Designing a minibinder for a bacterial nucleoside phosphorylase

The surface this binder covers is a patch of beta strands and adjoining loops, where aromatic side chains lie among polar and charged ones. It belongs to the pyrimidine/purine nucleoside phosphorylase of Paracidovorax citrulli. Every structure and binding verdict here comes from computation, not from experiment.

Target sequence: MTTEKIDGVSVTARANVYFDGKCVSHGITFPDGTKKSVGVILPATLTFNTGAPEIMECVGGACEYKLDGTDAWVKSGEGDKFSVPGNSKFEIRVTEAYHYICHFG

Starting minibinder, 78 residues long: DRFFPIDPLMSSAQIRRAIRQGRRLQRALRELLKAIRKFVKRIPSPELARRLLQRLQRRVNGAIADVQQEIQQLESMQ

Co-folded model of the target and the binder:
């Protein structure tokens, strides 16, 4: 099952732009105050640092990721999710546009 | 939801100061999480305590994540 729509949220109009435009996302806020982001990663290999724990949900395309302290790339395709600990980092590599929802906490 | 101004023309010194301020805020938010955990232990209803902790923790983790996204953007400018 792949998420197509998120309803009933506030969207932060100013985007987050990382790595010279290779990653762009918007924060979204649910009525109960829960925050997530929705974004796109264009073809690149990038390293992200985490503050809070994250779950990366693929809603389009695919990526490969490598968690800190591991030495294998793992595929994440449409409908897949992967978890990243808080206060950590992960590598992600993308060959075609990867579309995601990032869940925090 | 921007916690500090980000300007593409920021100097390296301005960027470093903004990053330090963001990290300080994250530390304070983590201390708030600790306080929340202590507070909910005093709630007599375990189910209410669990639900309240989950809600508050998600909100504070959301704020930590917002600050991290701004730090990431600032680090990408260097």
């Amino acid at each position: 099952m792949t998420t197509e729509k998120i309803d009933g949220v506030s969207v932060t109009a100013r985007a987050n732009v990382y790595f010279d435009g290779k990653c762009v996302s918007h924060g979204i806020t649910f009525p109960d105050g829960t925050k997530k982001s929705v974004g796109v990663i264009l073809p690149a290999t990038l390293t992200f640092n985490t503050g809070a724990p994250e779950i990366m949900e693929c809603v389009g395309g695919a990526c490969e990721y490598k968690l800190d302290g591991t030495d294998a790339w793992v595929k994440s395709g449409e409908g897949d999710k992967f978890s990243v600990p808080g206060n950590s980092k992960f590598e992600i590599r993308v060959t075609e546009a990867y579309h995601y929802i990032c869940h925090f906490g | 939801d921007r916690f500090f101004p980000i300007d593409p023309l920021m100097s390296s010194a301005q960027i470093r100061r903004a990053i330090r301020q963001g990290r300080r805020l994250q530390r304070a938010l983590r201390e708030l999480l600790k306080a929340i955990r202590k507070f909910v232990k005093r709630i007599p209803s375990p189910e209410l305590a669990r639900r309240l902790l989950q809600r508050l923790q998600r909100r504070v983790n959301g704020a930590i994540a917002d600050v991290q996204q701004e730090i990431q953007q600032l680090e990408s400018m260097q």

Each candidate is made from the incumbent, the best design so far, and is compared with it. Edits are always in the binder.

1. Q: The starting design has no reliable placement on the target, so its contacts are unknown. What happens with glutamine in place of Arg30, in helix 1, and methionine in place of Ile64, in helix 2? A: The candidate outperforms the start in silico and becomes the incumbent. Gln30 grazes target Asn87, and Met64 grazes target Ala52. Such faint contacts do not explain the gain, and neither edit can be credited alone.

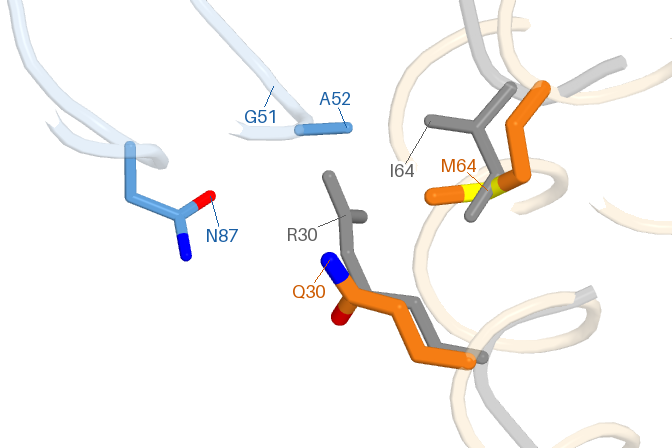
Glutamine in place of Arg30 and methionine in place of Ile64, with target Gly51, Ala52 and Asn87; old side chains are gray, new ones orange and target residues blue. These views use one predicted model apiece and draw its polar contacts as dashes; the discussion ignores those that don't recur across predictions.

2. Q: In helix 2, binder Gln69 hydrogen-bonds to target Asn16 and rests on Phe104, while binder Gln72 lies against target Tyr18 and Phe48 and bonds to the Asn49 backbone. What about arginine in place of Gln69 and tyrosine in place of Gln72? A: The pair is predicted to be tolerated, with little net change, and the incumbent stays. Tyr72 keeps the aromatic neighbors and hydrogen-bonds to target Glu54, but Arg69 only brushes the surface, and binder Gln73 loses target Asn16. New bonds from binder Arg23 and Gln30 to the target backbone may offset the losses.

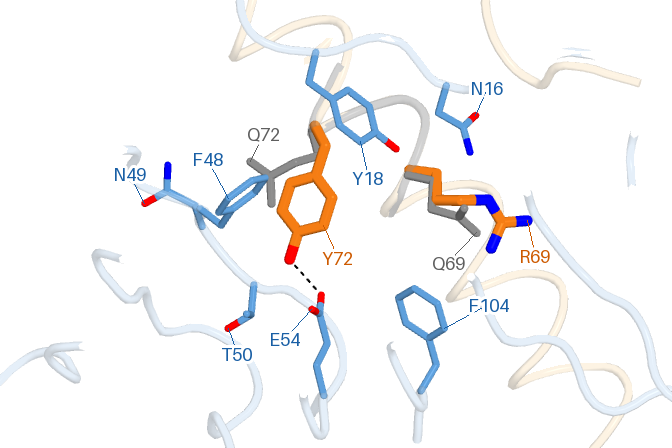
Arginine in place of Gln69 and tyrosine in place of Gln72, with target Asn16, Tyr18, Phe48, Glu54 and Phe104.

3. Q: Binder Gln68, a helical turn from Gln72, sits against target Thr50 and bonds to the backbone of Asn49 and Gly51. With Gln72 still on target Tyr18, Phe48 and Asn49, how do histidine in place of Gln68 and leucine in place of Gln72 fare? A: They are predicted to be severely damaging and are dropped. The binder no longer finds a dependable position. Leucine's side chain cannot hydrogen-bond and histidine's has a different reach, so together they probably undo the hold on the target backbone.

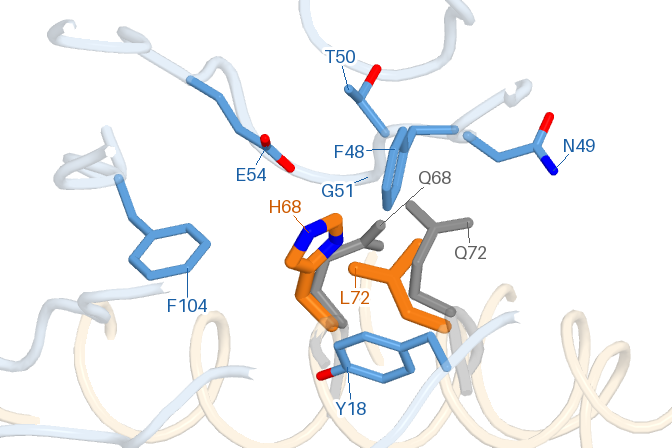
Histidine in place of Gln68 and leucine in place of Gln72, with target Tyr18, Phe48, Asn49, Thr50 and Gly51.

4. Q: Near the end of helix 2, binder Ser76 nestles against target Tyr18 and Phe19 and bonds to the Phe19 backbone. What follows from leucine in place of Ser76, plus lysine in place of Gln68, the residue against target Thr50? A: This candidate underperforms badly in silico and is set aside. Its placement is uncertain. Leucine may be too bulky for serine's spot, and lysine cannot both donate and accept hydrogen bonds as an amide does; either could be responsible.

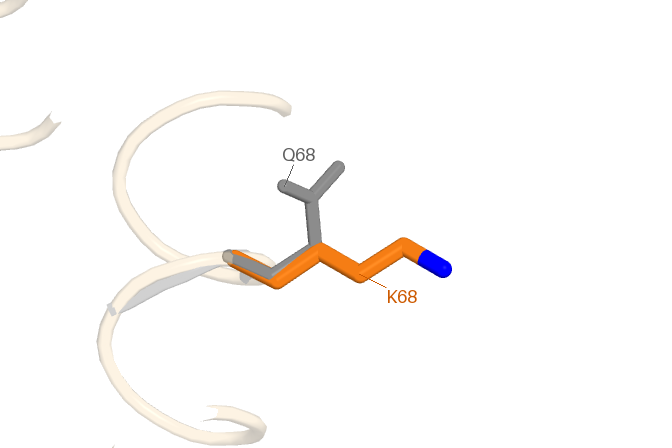
Lysine in place of Gln68, with the old binder laid onto the new pose and no target residue drawn.

5. Q: Binder Arg2, in a loop, lies near the similarly charged target Arg14, and binder Gly62, in helix 2, just reaches target Lys35. What is the effect of asparagine in place of Arg2 and glutamate in place of Gly62? A: The edits are predicted to be very harmful, and neither is kept. No trustworthy arrangement emerges, although both look sensible by charge alone. Perhaps position 62 has little room for a side chain, or Arg2 contributes more than its charge suggests.

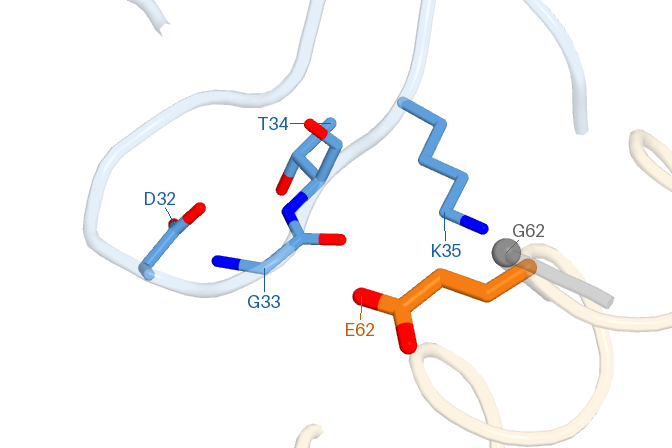
Glutamate in place of Gly62, with target Asp32, Gly33, Thr34 and Lys35.

6. Q: In helix 2, binder Arg58 contacts target Asp32 and bonds to its backbone. Binder Gln73 lies on target Asn16 and Tyr18, bonding to Asn16 and the Val17 backbone. What do tyrosine in place of Arg58 and isoleucine in place of Gln73 bring? A: They are predicted to be advantageous, giving a new incumbent. Tyr58 stays against Asp32, and Ile73 against Asn16 and Tyr18, without the hydrogen bonds. Binder Gln68 settles onto target Gly51 and Ala52, trading its backbone bond at Asn49 for one at Ala52. A nonpolar side chain beside the Tyr18 ring may be worth more than the lost bonds.

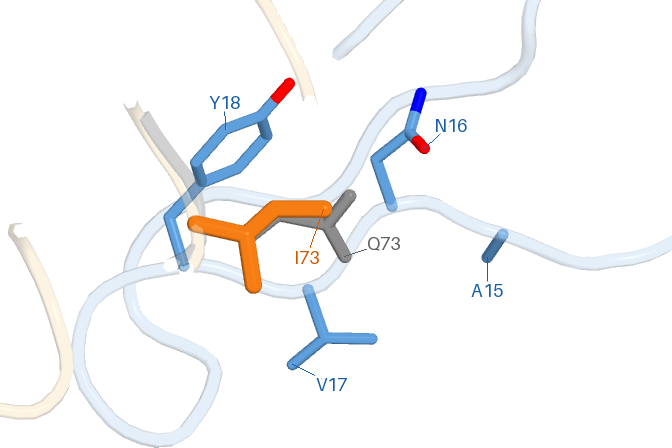
Isoleucine in place of Gln73, with target Ala15, Asn16, Val17 and Tyr18.

7. Q: In helix 1, binder Ser12 has no lasting contact with the target, and binder Gln26 skims target Gly51 and Ala52. How does the design respond to alanine in place of Ser12 and leucine in place of Gln26? A: It underperforms by a wide margin in silico, so the incumbent stands. The binder cannot be placed with confidence, a change that the slight original contacts do not explain.

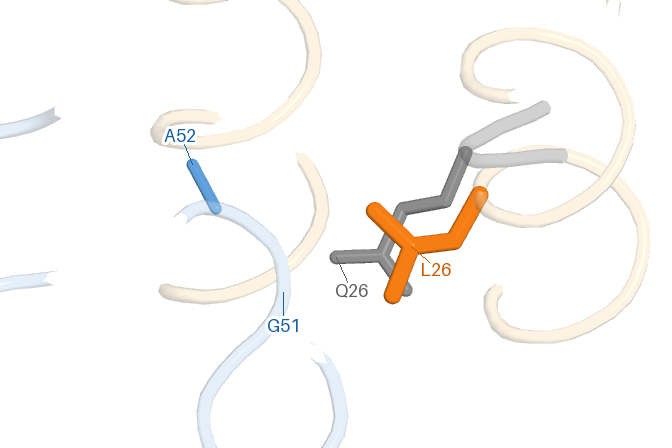
Leucine in place of Gln26, with target Gly51 and Ala52.

8. Q: Binder Ile73 leans on target Asn16 and Tyr18, and binder Ser76 on target Tyr18 and Phe19. What comes of glutamate in place of Ile73 and alanine in place of Ser76? A: The combination is predicted to be highly damaging and is discarded. It leaves no settled binding arrangement. Alanine lacks the hydroxyl that can bond to the Phe19 backbone, and glutamate may pay heavily to shed water beside Tyr18.

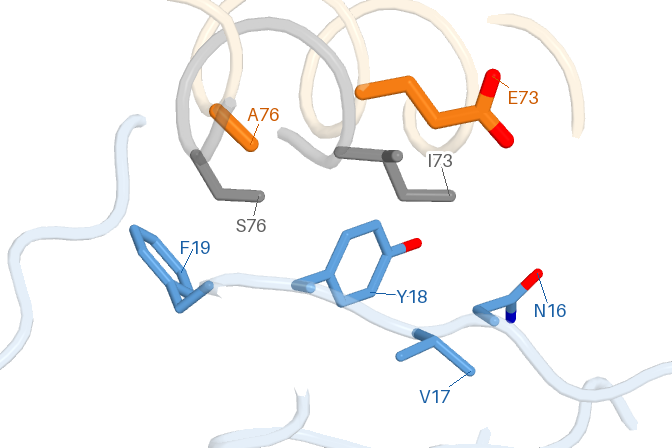
Glutamate in place of Ile73 and alanine in place of Ser76, with target Asn16, Val17, Tyr18 and Phe19.

9. Q: Binder Arg23, in helix 1, lightly meets target Asn49, Thr50 and Gly51, and binder Tyr58 rests on target Asp32. What about lysine in place of Arg23 and arginine in place of Tyr58? A: These edits are predicted to be helpful, and both pass into the new incumbent. Lys23 makes no persistent contact, while the restored Arg58 regains its bond to the Asp32 backbone. That bond, with a positive charge near an acidic residue, plausibly helps. If so, the gain in candidate 6 probably owes more to Ile73 than to Tyr58.

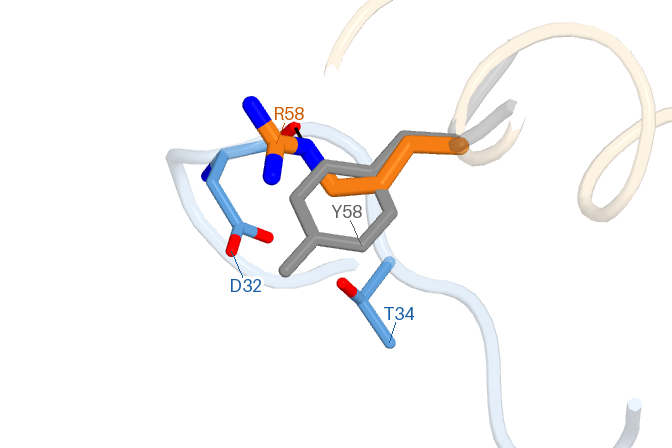
Arginine in place of Tyr58, with target Asp32 and Thr34.

10. Q: Binder Gln68 now lies along target Thr50, Gly51 and Ala52, bonding to the backbone there and to Glu54, while binder Gln26 skims the same loop. What happens with leucine in place of Gln26 and glycine in place of Gln68? A: In silico the candidate greatly underperforms, and it is not kept. Leu26 presses on target Gly51, but Gly68 holds nothing, and binder Gln72 loses its bond to target Glu54. Removing the amide is a likely cost, and glycine tends to loosen helices. Leu26, shared with candidate 7, may also contribute.

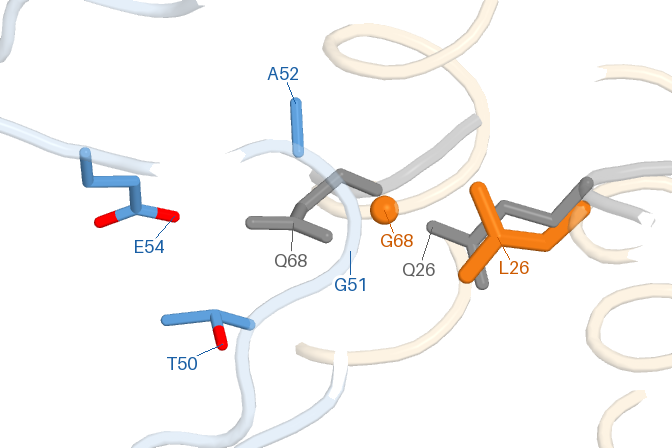
Leucine in place of Gln26 and glycine in place of Gln68, with target Thr50, Gly51, Ala52 and Glu54.

11. Q: Binder Gln72 touches target Tyr18 and Phe48 and bonds to Glu54 and the Asn49 backbone. How does asparagine in place of Gln72 do alongside leucine in place of Gln26, beside target Gly51? A: The pair is predicted to be strongly harmful, leaving the incumbent unchanged. Leu26 again meets Gly51. Asn72 keeps the other contacts but misses Glu54, presumably because it is a carbon shorter. Every candidate with Leu26 so far fares poorly, so the shorter amide cannot take the blame alone.

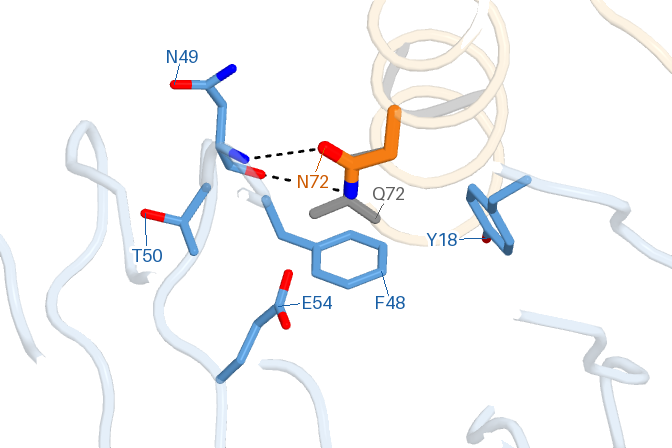
Asparagine in place of Gln72, with target Tyr18, Phe48, Asn49, Thr50 and Glu54.

12. Q: Binder Gln30 grazes target Gly51 and Asn87, and binder Ile73 covers target Asn16 and Tyr18. What results from arginine in place of Gln30 and glutamine in place of Ile73? A: Restoring these starting residues is predicted to be very damaging, and the incumbent remains. Arg30 bonds to the target's Gly51 backbone, and Gln73 recovers its bonds to target Asn16 and Val17. However, binder Gln68 loses its bond to Gly51, and binder Gln72 its bond to target Glu54. Arg30 may compete with Gln68 for the loop.

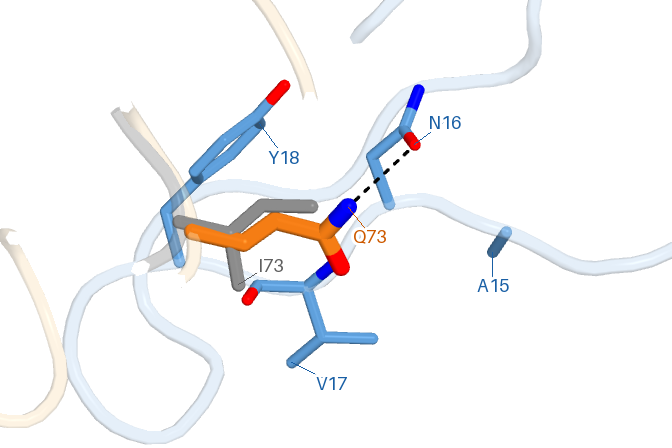
Glutamine in place of Ile73, with target Ala15, Asn16, Val17 and Tyr18.

13. Q: Binder Met64 just reaches target Ala52, much as Gln30 does target Gly51 and Asn87. What about arginine in place of Gln30 with isoleucine in place of Met64? A: This reversal of candidate 1 underperforms sharply in silico and is dropped. Arg30 bonds to the Gly51 backbone and lies on Asn87, while Ile64 presses on Gly51 and Ala52. The binder shifts, and its Asp66 no longer rests against target Lys35. Closer contact at this loop may push the rest of the helix out of position.

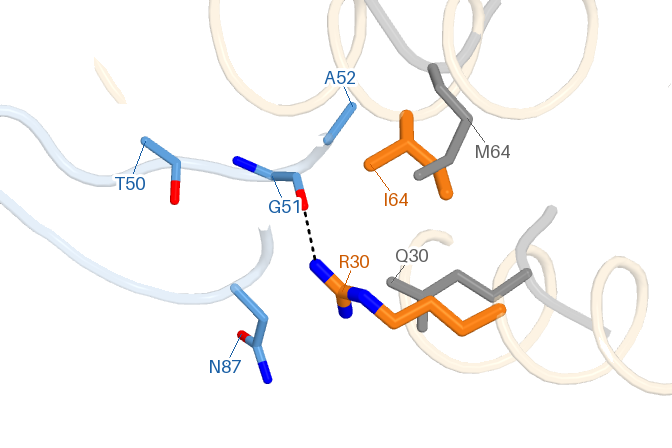
Arginine in place of Gln30 and isoleucine in place of Met64, with target Thr50, Gly51, Ala52 and Asn87.

14. Q: Binder Asp7, in a loop, has no regular partner on the target, whereas Ile73 sits on target Asn16 and Tyr18. How do serine in place of Asp7 and glutamine in place of Ile73 fare? A: They are predicted to be harmful and are not adopted. Ser7 likewise finds no partner. Gln73 again bonds to target Asn16 and Val17, but binder Gln72 loses target Phe48, and binder Arg2 its bond to the target's Ala15 backbone. Together with candidates 6 and 12, this suggests that nonpolar contact suits position 73, although no candidate changes it alone.

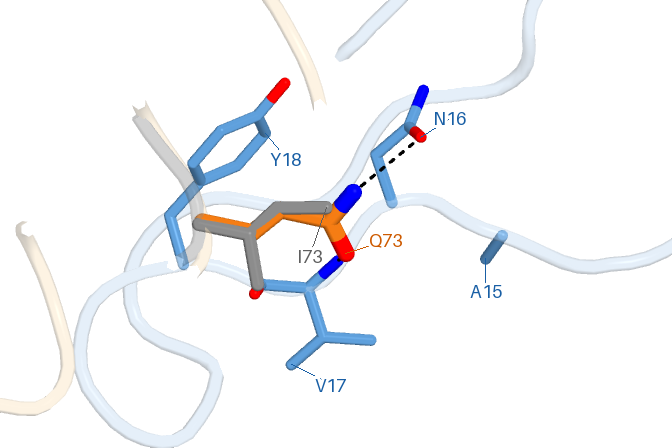
Glutamine in place of Ile73, shown beside target residues Ala15 to Tyr18.

Candidate 9 is the best design overall and far outperforms the start in silico, with a confidently predicted interface. It carries lysine in place of Arg23, glutamine in place of Arg30, methionine in place of Ile64 and isoleucine in place of Gln73.

Final sequence: DRFFPIDPLMSSAQIRRAIRQGKRLQRALQELLKAIRKFVKRIPSPELARRLLQRLQRRVNGAMADVQQEIQILESMQ

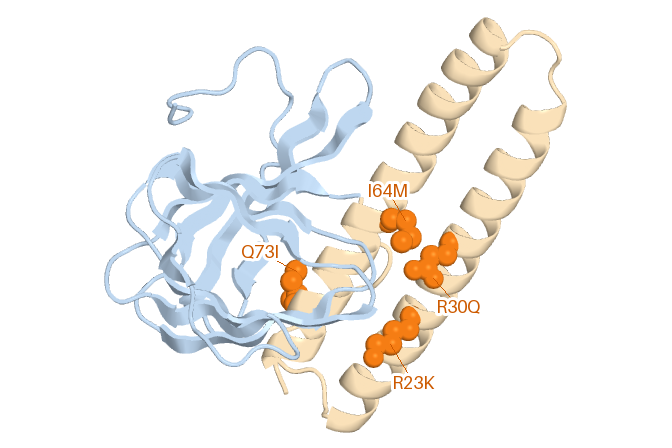
The whole final complex, with the target pale blue, the binder pale orange and side chains that differ from the start as orange spheres.

The predictions favor an interface carried by helix 2. At its center are long amides: binder Gln68 bonds to the backbone of target Gly51 and Ala52, binder Gln72 lies on target Tyr18 and Phe48, and both reach target Glu54. Tyrosine at 72 appears tolerable, at least alongside Arg69. Beside target Tyr18, the favored pattern is a nonpolar isoleucine at 73 and a small serine at 76 that bonds to the target's Phe19 backbone.

Around this center, binder Arg58 meets target Asp32, and binder Asp66 forms a salt bridge with target Lys35. Binder Ala65 and Gln69 cover target Phe104, while binder Gln69, Glu75 and Arg2 bond to target Asn16, Asn49 and Ala15, respectively. Positions 65, 66 and 75 are untested.

Because all edits come in pairs, advice on single positions is inference. Within that limit, the predictions favor keeping binder Gln68, Ser76, Arg2 and Gly62, and avoiding leucine at 26, arginine at 30, leucine or asparagine at 72, and glutamine or glutamate at 73. They also favor preserving the central contacts over adding hydrogen bonds nearby.